# Substitutions in a nanobody against a fungal RRM protein

The target is an RRM domain-containing protein from Agaricomycotina, possibly a single domain of it.

Target sequence: MSFTQPNATLYVHNLNDKVKKEELRTQLYALFTTYGRVVDIVAMKGPRMRGQAFLVFADLAGATAALRACEGIVFYDKPMVRRRLMEFR

Starting nanobody, numbered sequentially: QVQLQESGGGLVQAGGSLRLSCAASGNISSIYAMGWYRQAPGKEREFVAGIFFKYTSYADSVKGRFTISRDNAKNTVYLQMNSLKPEDTAVYYCAAADVPRGLNYWGQGTQVTVSS

In silico complex, binder last:
Amino acid sequence: MSFTQPNATLYVHNLNDKVKKEELRTQLYALFTTYGRVVDIVAMKGPRMRGQAFLVFADLAGATAALRACEGIVFYDKPMVRRRLMEFR
Amino acid sequence: QVQLQESGGGLVQAGGSLRLSCAASGNISSIYAMGWYRQAPGKEREFVAGIFFKYTSYADSVKGRFTISRDNAKNTVYLQMNSLKPEDTAVYYCAAADVPRGLNYWGQGTQVTVSS
């Protein structure tokens, strides 16, 4: 048994770190909910985690659709970089 | 680099309890998940429990008996093991995953032995 839905989670980085976290969460939700049900958006604290977020989807299909559709999207003046988290093995 | 140090293993009678700890140190700011695996002699390593932000997951064989938790201030995860059975006898390994590499880090393991 692997971790619950880490492969339905996208790791997003290169976000504008001058944007407040609550605004970032709201706008990330608005953007990504068009691809599937977003369960949670998590930003870790600390200077090494600035400009980064985890988008937790309810299922793999939503995460996969978002990964494909959002390649190279500019978000708050920065090109968003994202990848799927791998299962804990 | 991340170092994981397990503690809390030992010998216990069936029905008893143990609490395992795993302290993470080093470049831990990008660790996004931690968990426990176990390996009994002659068997393959198997997943026991994991924690990913506020989400937890358990192997079917331990649900209701084991609880994983985390103390973020100490960068430590715990495995509370209750109602232990001889089948739980194994070396228990702490594991962690970080963002830049997607790589799992592993501790050295701690022996848990449950006598009948």

All structures and outcomes here are computed predictions, and none has been confirmed by experiment.

## Trial 1: p.Ser29Glu and p.Pro100Leu

Problem: What do glutamate in CDR1 and leucine in CDR3 do together?

Solution: The pair ranks far better and becomes the working design. Ser29 only grazed the target, whereas Glu29 lies against its loop residues Gly46, Arg48 and Met49 and hydrogen-bonds to the Arg48 backbone. Leu100 exchanges proline's faint contact with target Arg83 for packing on Met49. Engaging this loop from two sides probably helps, though neither substitution is tested alone.

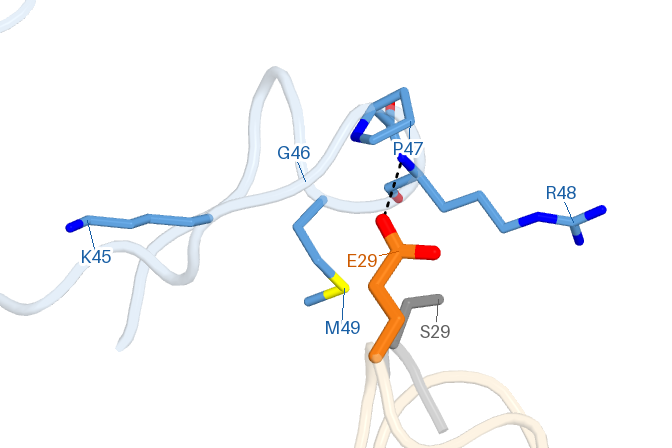
Position 29 in p.Ser29Glu, with the old side chain gray, the new one orange and target residues Lys45 to Met49 blue. Each close-up shows one of several predicted models, with close polar atoms joined by dashes; the text follows the consensus of the predictions, so the two can differ.

## Trial 2: p.Asn104Met

Problem: How does methionine compare with a polar CDR3 asparagine?

Solution: Computed binding drops sharply. Asn104 brushed target Glu87 and Arg89, and Met104 only brushes Met86 and Glu87. The cost may lie elsewhere, since the binder's Glu29 loses its hydrogen bond and its contacts with target Gly46 and Met49.

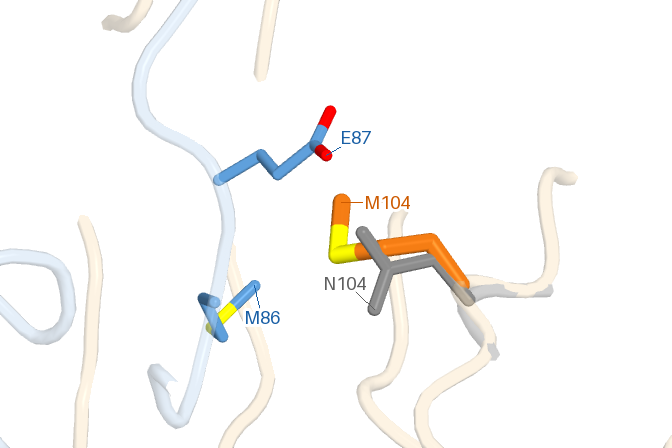
p.Asn104Met near target Met86 and Glu87, with the old binder overlaid on the new pose.

## Trial 3: p.Glu29Phe

Problem: What happens with an aromatic ring at CDR1 position 29?

Solution: The design is much less likely to bind, by the model. Phe29 still meets target Arg48 but gives up Gly46, Met49 and the backbone hydrogen bond. This loop appears to favor a flexible, polar partner over a ring.

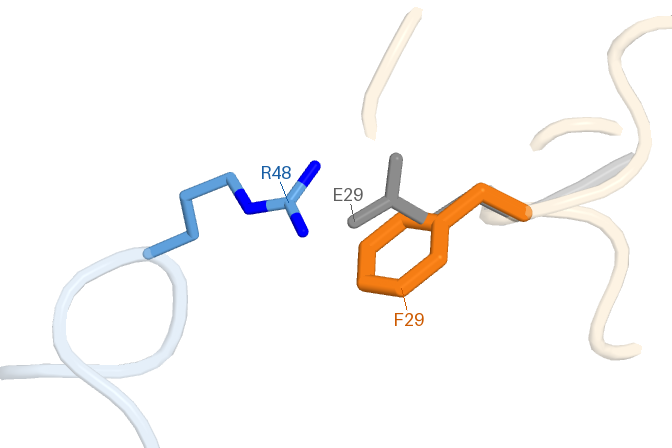
p.Glu29Phe beside target Arg48, with the old binder overlaid on the new pose.

## Trial 4: p.Tyr55Ser

Problem: Can serine's hydroxyl stand in for tyrosine's in CDR2?

Solution: The substitution is predicted to weaken binding. Tyr55 rested on target Phe3 and Val39 and hydrogen-bonded to Asp40. Ser55 makes no lasting contact, presumably because it is too short.

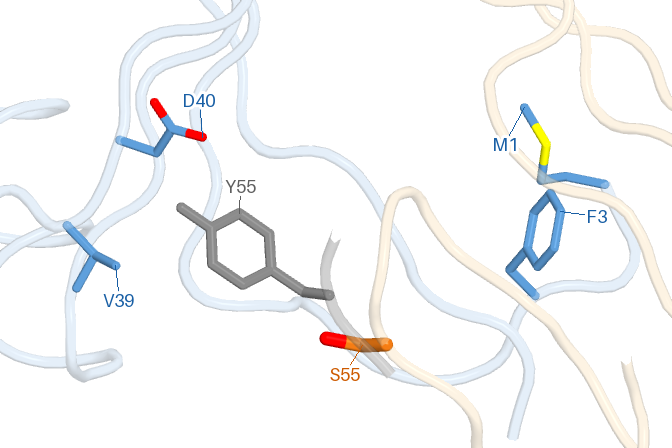
p.Tyr55Ser with target Met1, Phe3, Val39 and Asp40.

## Trial 5: p.Phe53Lys and p.Ala95Phe

Problem: What follows from a charge in CDR2 and a ring in CDR3?

Solution: The pair ranks far worse, and the model cannot place the binder reliably. Phe53 had covered target Val42, Met44 and Phe54, while Ala95 sat against Phe88. Lysine may suit that hydrophobic patch poorly, or the new ring may crowd Phe88, but no contacts can settle it.

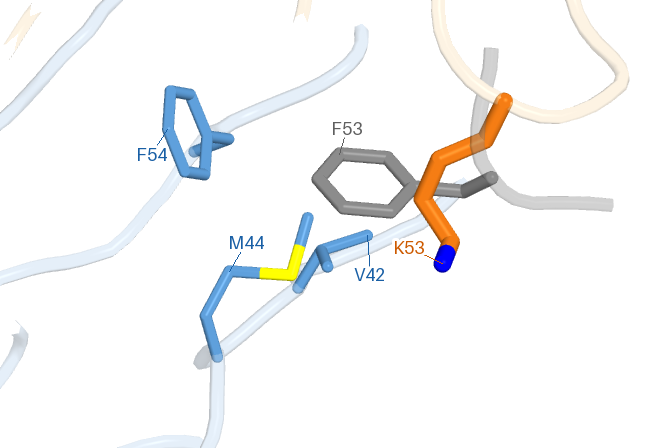
p.Phe53Lys with target Val42, Met44 and Phe54.

## Trial 6: p.Ser57Tyr

Problem: Does a larger side chain at CDR2 position 57 matter?

Solution: Computed binding is essentially unchanged, and the working design keeps serine. Ser57 had no consistent partner, while Tyr57 reaches target Met1. A contact at the tip of a chain, which is often mobile, may be worth little.

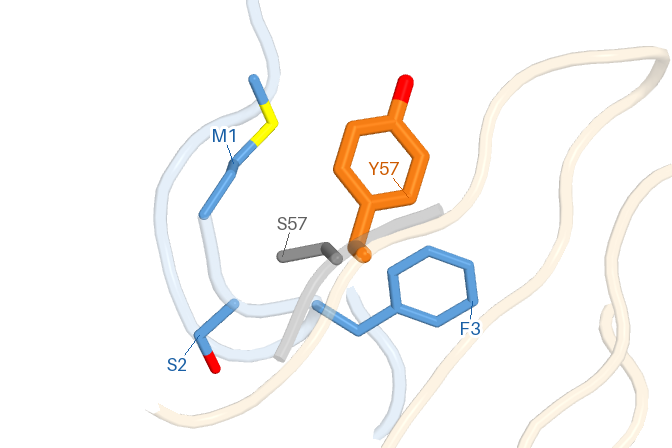
p.Ser57Tyr near target Met1, Ser2 and Phe3.

## Trial 7: p.Gly35Ala

Problem: What does one added methyl group in CDR1 do?

Solution: It is expected to enhance affinity, and Ala35 joins the working design. Glycine hardly reached target Phe88, but alanine nestles against both Phe3 and Phe88, plausibly filling a small gap. The binder's Asn104 also gains a hydrogen bond to the target's Glu87 backbone.

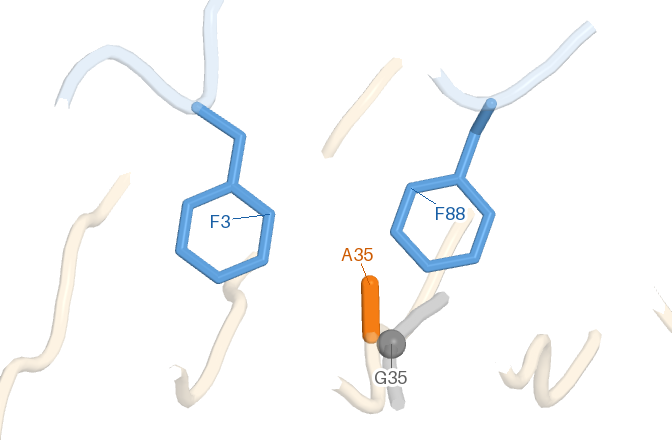
p.Gly35Ala with target Phe3 and Phe88.

## Trial 8: p.Phe53Leu and p.Tyr55Ile

Problem: Can aliphatic side chains replace two CDR2 rings?

Solution: Computed binding goes down. Leu53 keeps target Val42 and Phe54 but misses Met44. Ile55 still touches target Gln5, yet has no hydroxyl for the hydrogen bond to Asp40. Either loss could account for the result.

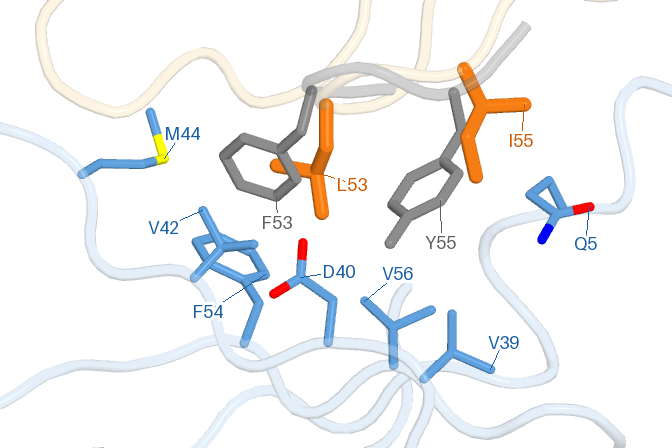
p.Phe53Leu and p.Tyr55Ile with target residues including Gln5, Asp40, Val42, Met44 and Phe54.

## Trial 9: p.Tyr32Lys and p.Phe52Trp

Problem: How do lysine in CDR1 and a bigger ring in CDR2 fare?

Solution: The pair ranks worse. Lys32 keeps target Phe54 and adds Met49, but loses tyrosine's packing on Met44 and Leu85 and its hydrogen bond to the Met86 backbone. Trp52 retains most of phenylalanine's partners and hydrogen-bonds to target Thr9. The pose moves, and the binder's Glu29 trades its backbone bond to target Arg48 for a salt bridge. The new polar contacts apparently do not cover the losses.

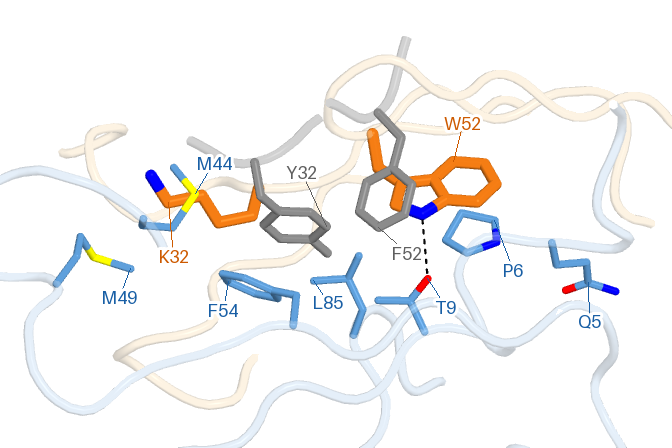
p.Phe52Trp and p.Tyr32Lys with target residues including Thr9, Met44, Met49, Phe54 and Leu85.

## Trial 10: p.Asn104Met

Problem: How does this CDR3 substitution behave with Ala35 present?

Solution: It is predicted to weaken binding greatly. Asn104 had packed against target Phe88 and hydrogen-bonded to the Glu87 backbone, while Met104 meets only Met86. The binder shifts, and its Glu29 again loses much of its hold on the target loop.

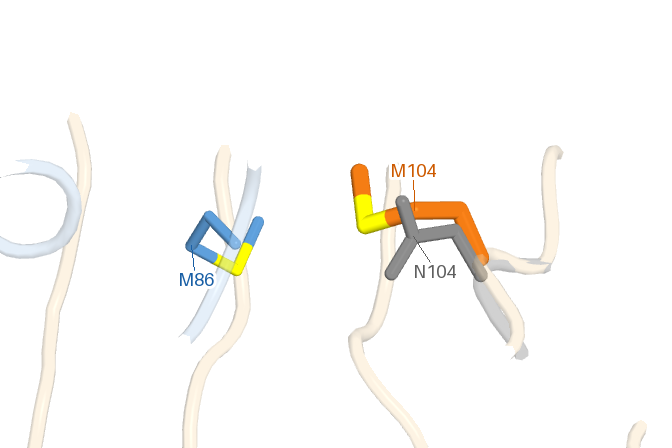
p.Asn104Met beside target Met86, with the old binder overlaid on the new pose.

## Trial 11: p.Tyr32Arg and p.Phe52Tyr

Problem: What about arginine in CDR1 and an extra hydroxyl in CDR2?

Solution: By the model, this design is far less likely to bind, and no dependable pose emerges. Tyr32 had lain across target Met44, Phe54 and Leu85, and Phe52 against residues including Phe3, Pro6 and Val56. Added polarity may suit these surfaces badly, though the two effects cannot be separated.

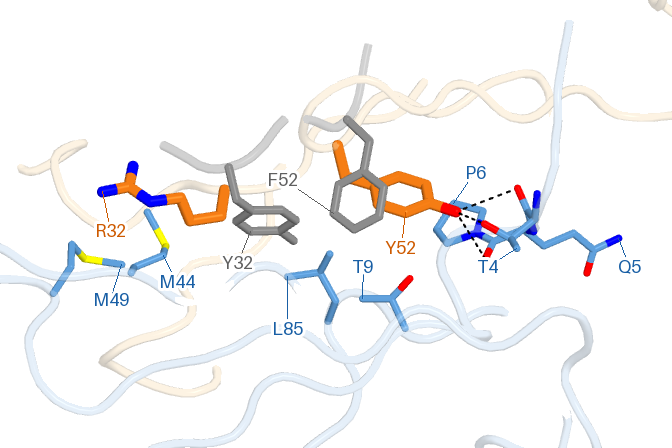
p.Phe52Tyr and p.Tyr32Arg with target residues including Pro6, Thr9, Met44 and Leu85.

## Trial 12: p.Tyr32Ala and p.Val99Arg

Problem: What comes of shortening a CDR1 residue while lengthening one in CDR3?

Solution: Computed binding falls steeply. Arg99 keeps valine's contacts with target Tyr11, Phe54 and Arg83, and adds Met49 packing and hydrogen bonds to Gln52 and the Arg48 backbone. Ala32, however, loses target Met44 and the Met86 backbone bond. The pose changes and the binder's Glu29 loses its backbone bond too, which may outweigh arginine's additions.

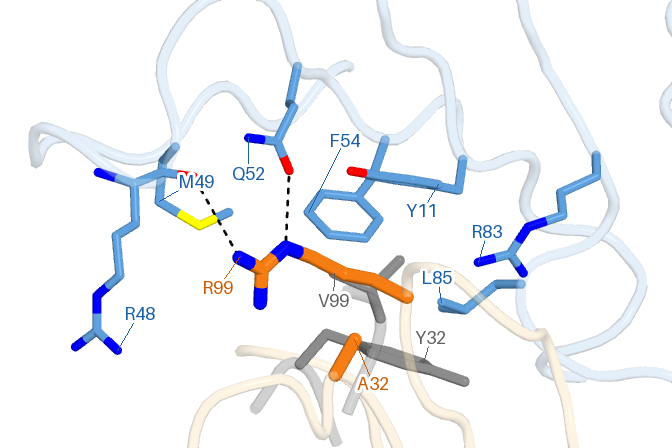
p.Val99Arg and p.Tyr32Ala with target residues including Tyr11, Arg48, Gln52, Phe54 and Leu85.

## Trial 13: p.Ala97Trp and p.Gly102Ile

Problem: How does the interface respond to two bulkier CDR3 residues?

Solution: The pair is predicted to strengthen binding, and both enter the working design. Trp97 meets target Phe88 as alanine did, with a much broader surface available. Gly102 only skimmed target Met86, whereas Ile102 leans on Arg83. Framework residues Tyr37 and Phe47 gain a hydrogen bond to the target's Phe88 backbone and packing on that residue, respectively, although the binder's Tyr32 loses its backbone bond. Fuller packing may explain the joint gain.

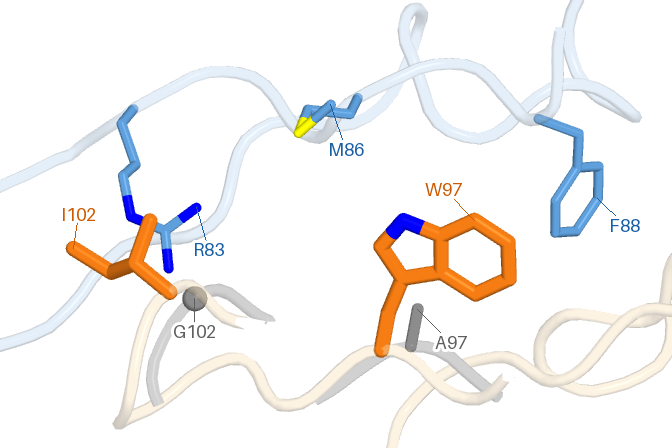
p.Ala97Trp and p.Gly102Ile with target Arg83, Met86 and Phe88.

## Trial 14: p.Ile102Lys and p.Asn104Met

Problem: What do lysine and methionine do together in CDR3?

Solution: A large reduction in affinity is expected. Lys102 leaves target Arg83, perhaps repelled by its charge, and only grazes His13. Asn104 had no stable contact here, and Met104 merely brushes target Phe88 and Arg89. The pose shifts and the binder's Glu29 loses loop contacts, as with methionine alone, so lysine's share is unclear.

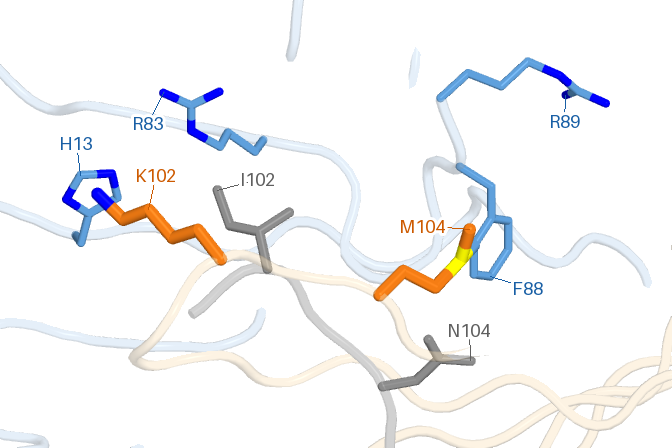
p.Ile102Lys and p.Asn104Met with target His13, Arg83, Phe88 and Arg89.

## Trial 15: p.Ser57Ile and p.Val99Leu

Problem: What is the effect of larger aliphatic residues in CDR2 and CDR3?

Solution: The design ranks worse. Ile57 replaces the hydrogen bond serine now makes to target Gln5 with packing on Gln5 and Phe88. Leu99 reproduces valine's contacts, but the binder's Tyr32 parts from target Phe54 and its Leu100 from Met49. Either the lost bond or disturbed neighbors could be responsible.

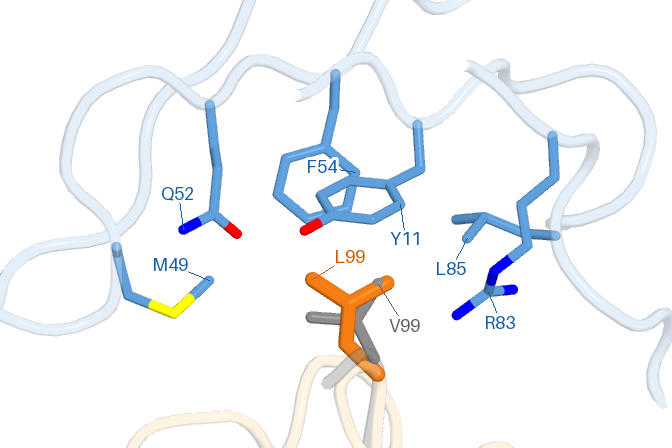
p.Val99Leu with target residues including Tyr11, Met49, Phe54 and Arg83.

## Trial 16: p.Ser30Phe

Problem: What does a ring at CDR1 position 30 do?

Solution: It is expected to reduce affinity. Ser30 scarcely met target Met44 and Met49, while Phe30 packs against both and Phe54. Next door, however, Glu29 loses its hydrogen bond and its contacts with target Gly46 and Met49. The ring seems to displace something more valuable than it adds.

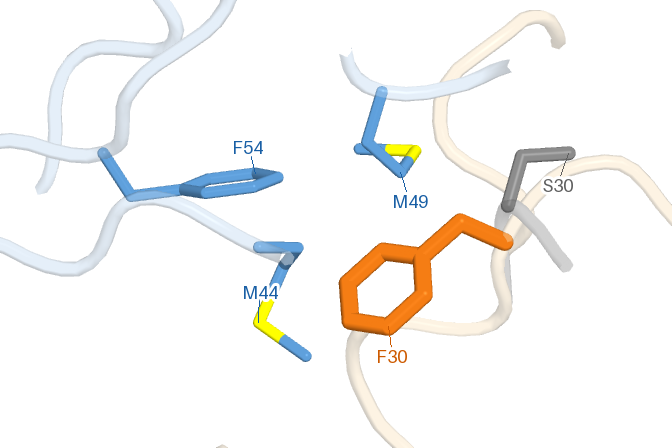
p.Ser30Phe with target Met44, Met49 and Phe54.

## Trial 17: p.Ile31Val and p.Phe53Ile

Problem: How do smaller hydrophobic residues in CDR1 and CDR2 compare?

Solution: Computed binding goes down a long way. Val31, like isoleucine, only skims target Met44. Ile53 keeps target Val42 and Phe54 but loses Met44, as leucine did, and the binder's Phe52 leaves target Thr4 and Gln5. Position 53 is the likelier cause, though it is not isolated.

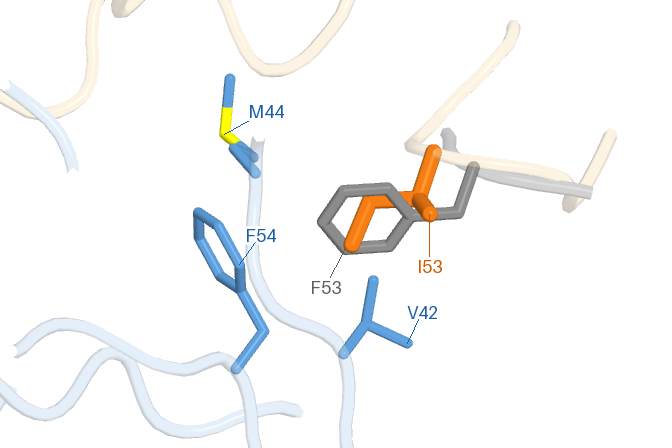
p.Phe53Ile with target Val42, Met44 and Phe54.

## What the target wants from a binder

The best design comes from trial 13 and carries p.Ser29Glu, p.Gly35Ala, p.Ala97Trp, p.Pro100Leu and p.Gly102Ile. It ranks far better than the start, with a moderately confident predicted interface.

Final sequence: QVQLQESGGGLVQAGGSLRLSCAASGNIESIYAMAWYRQAPGKEREFVAGIFFKYTSYADSVKGRFTISRDNAKNTVYLQMNSLKPEDTAVYYCAAWDVLRILNYWGQGTQVTVSS

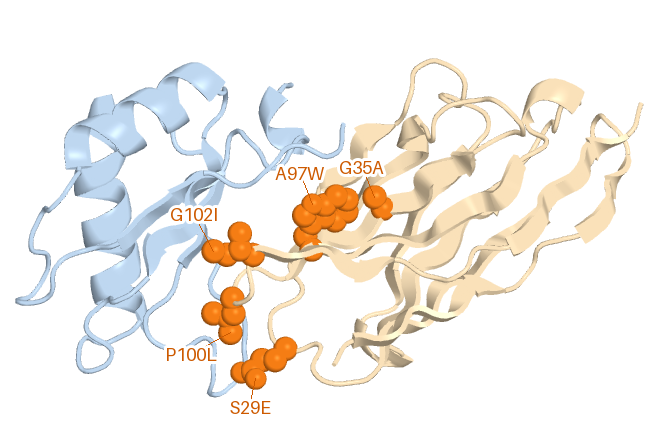
The final complex, with the target pale blue, the binder pale orange and side chains that differ from the start as orange spheres.

The predictions favor a binder that holds the target's Gly46 to Met49 loop with Glu29 and Leu100, and covers the hydrophobic surface of Val42, Met44, Phe54 and Leu85 with aromatic Tyr32 and Phe53. Around target Phe88, they favor small Ala35 and broad Trp97, supported by framework Tyr37 and Phe47. The binder's Phe52 packs against the target's N-terminal residues, Tyr55 supplies the reach and hydroxyl for Asp40, and hydrophobic Val99 and Ile102 lie by Tyr11 and Arg83, respectively.

The predictions disfavor rings at binder positions 29 and 30, serine at 55 and methionine at 104. Replacing the rings at 32, 52 or 53 also looks unfavorable, although those substitutions are only tried in pairs. Above all, they argue against new contacts that cost Glu29 its backbone hydrogen bond to target Arg48.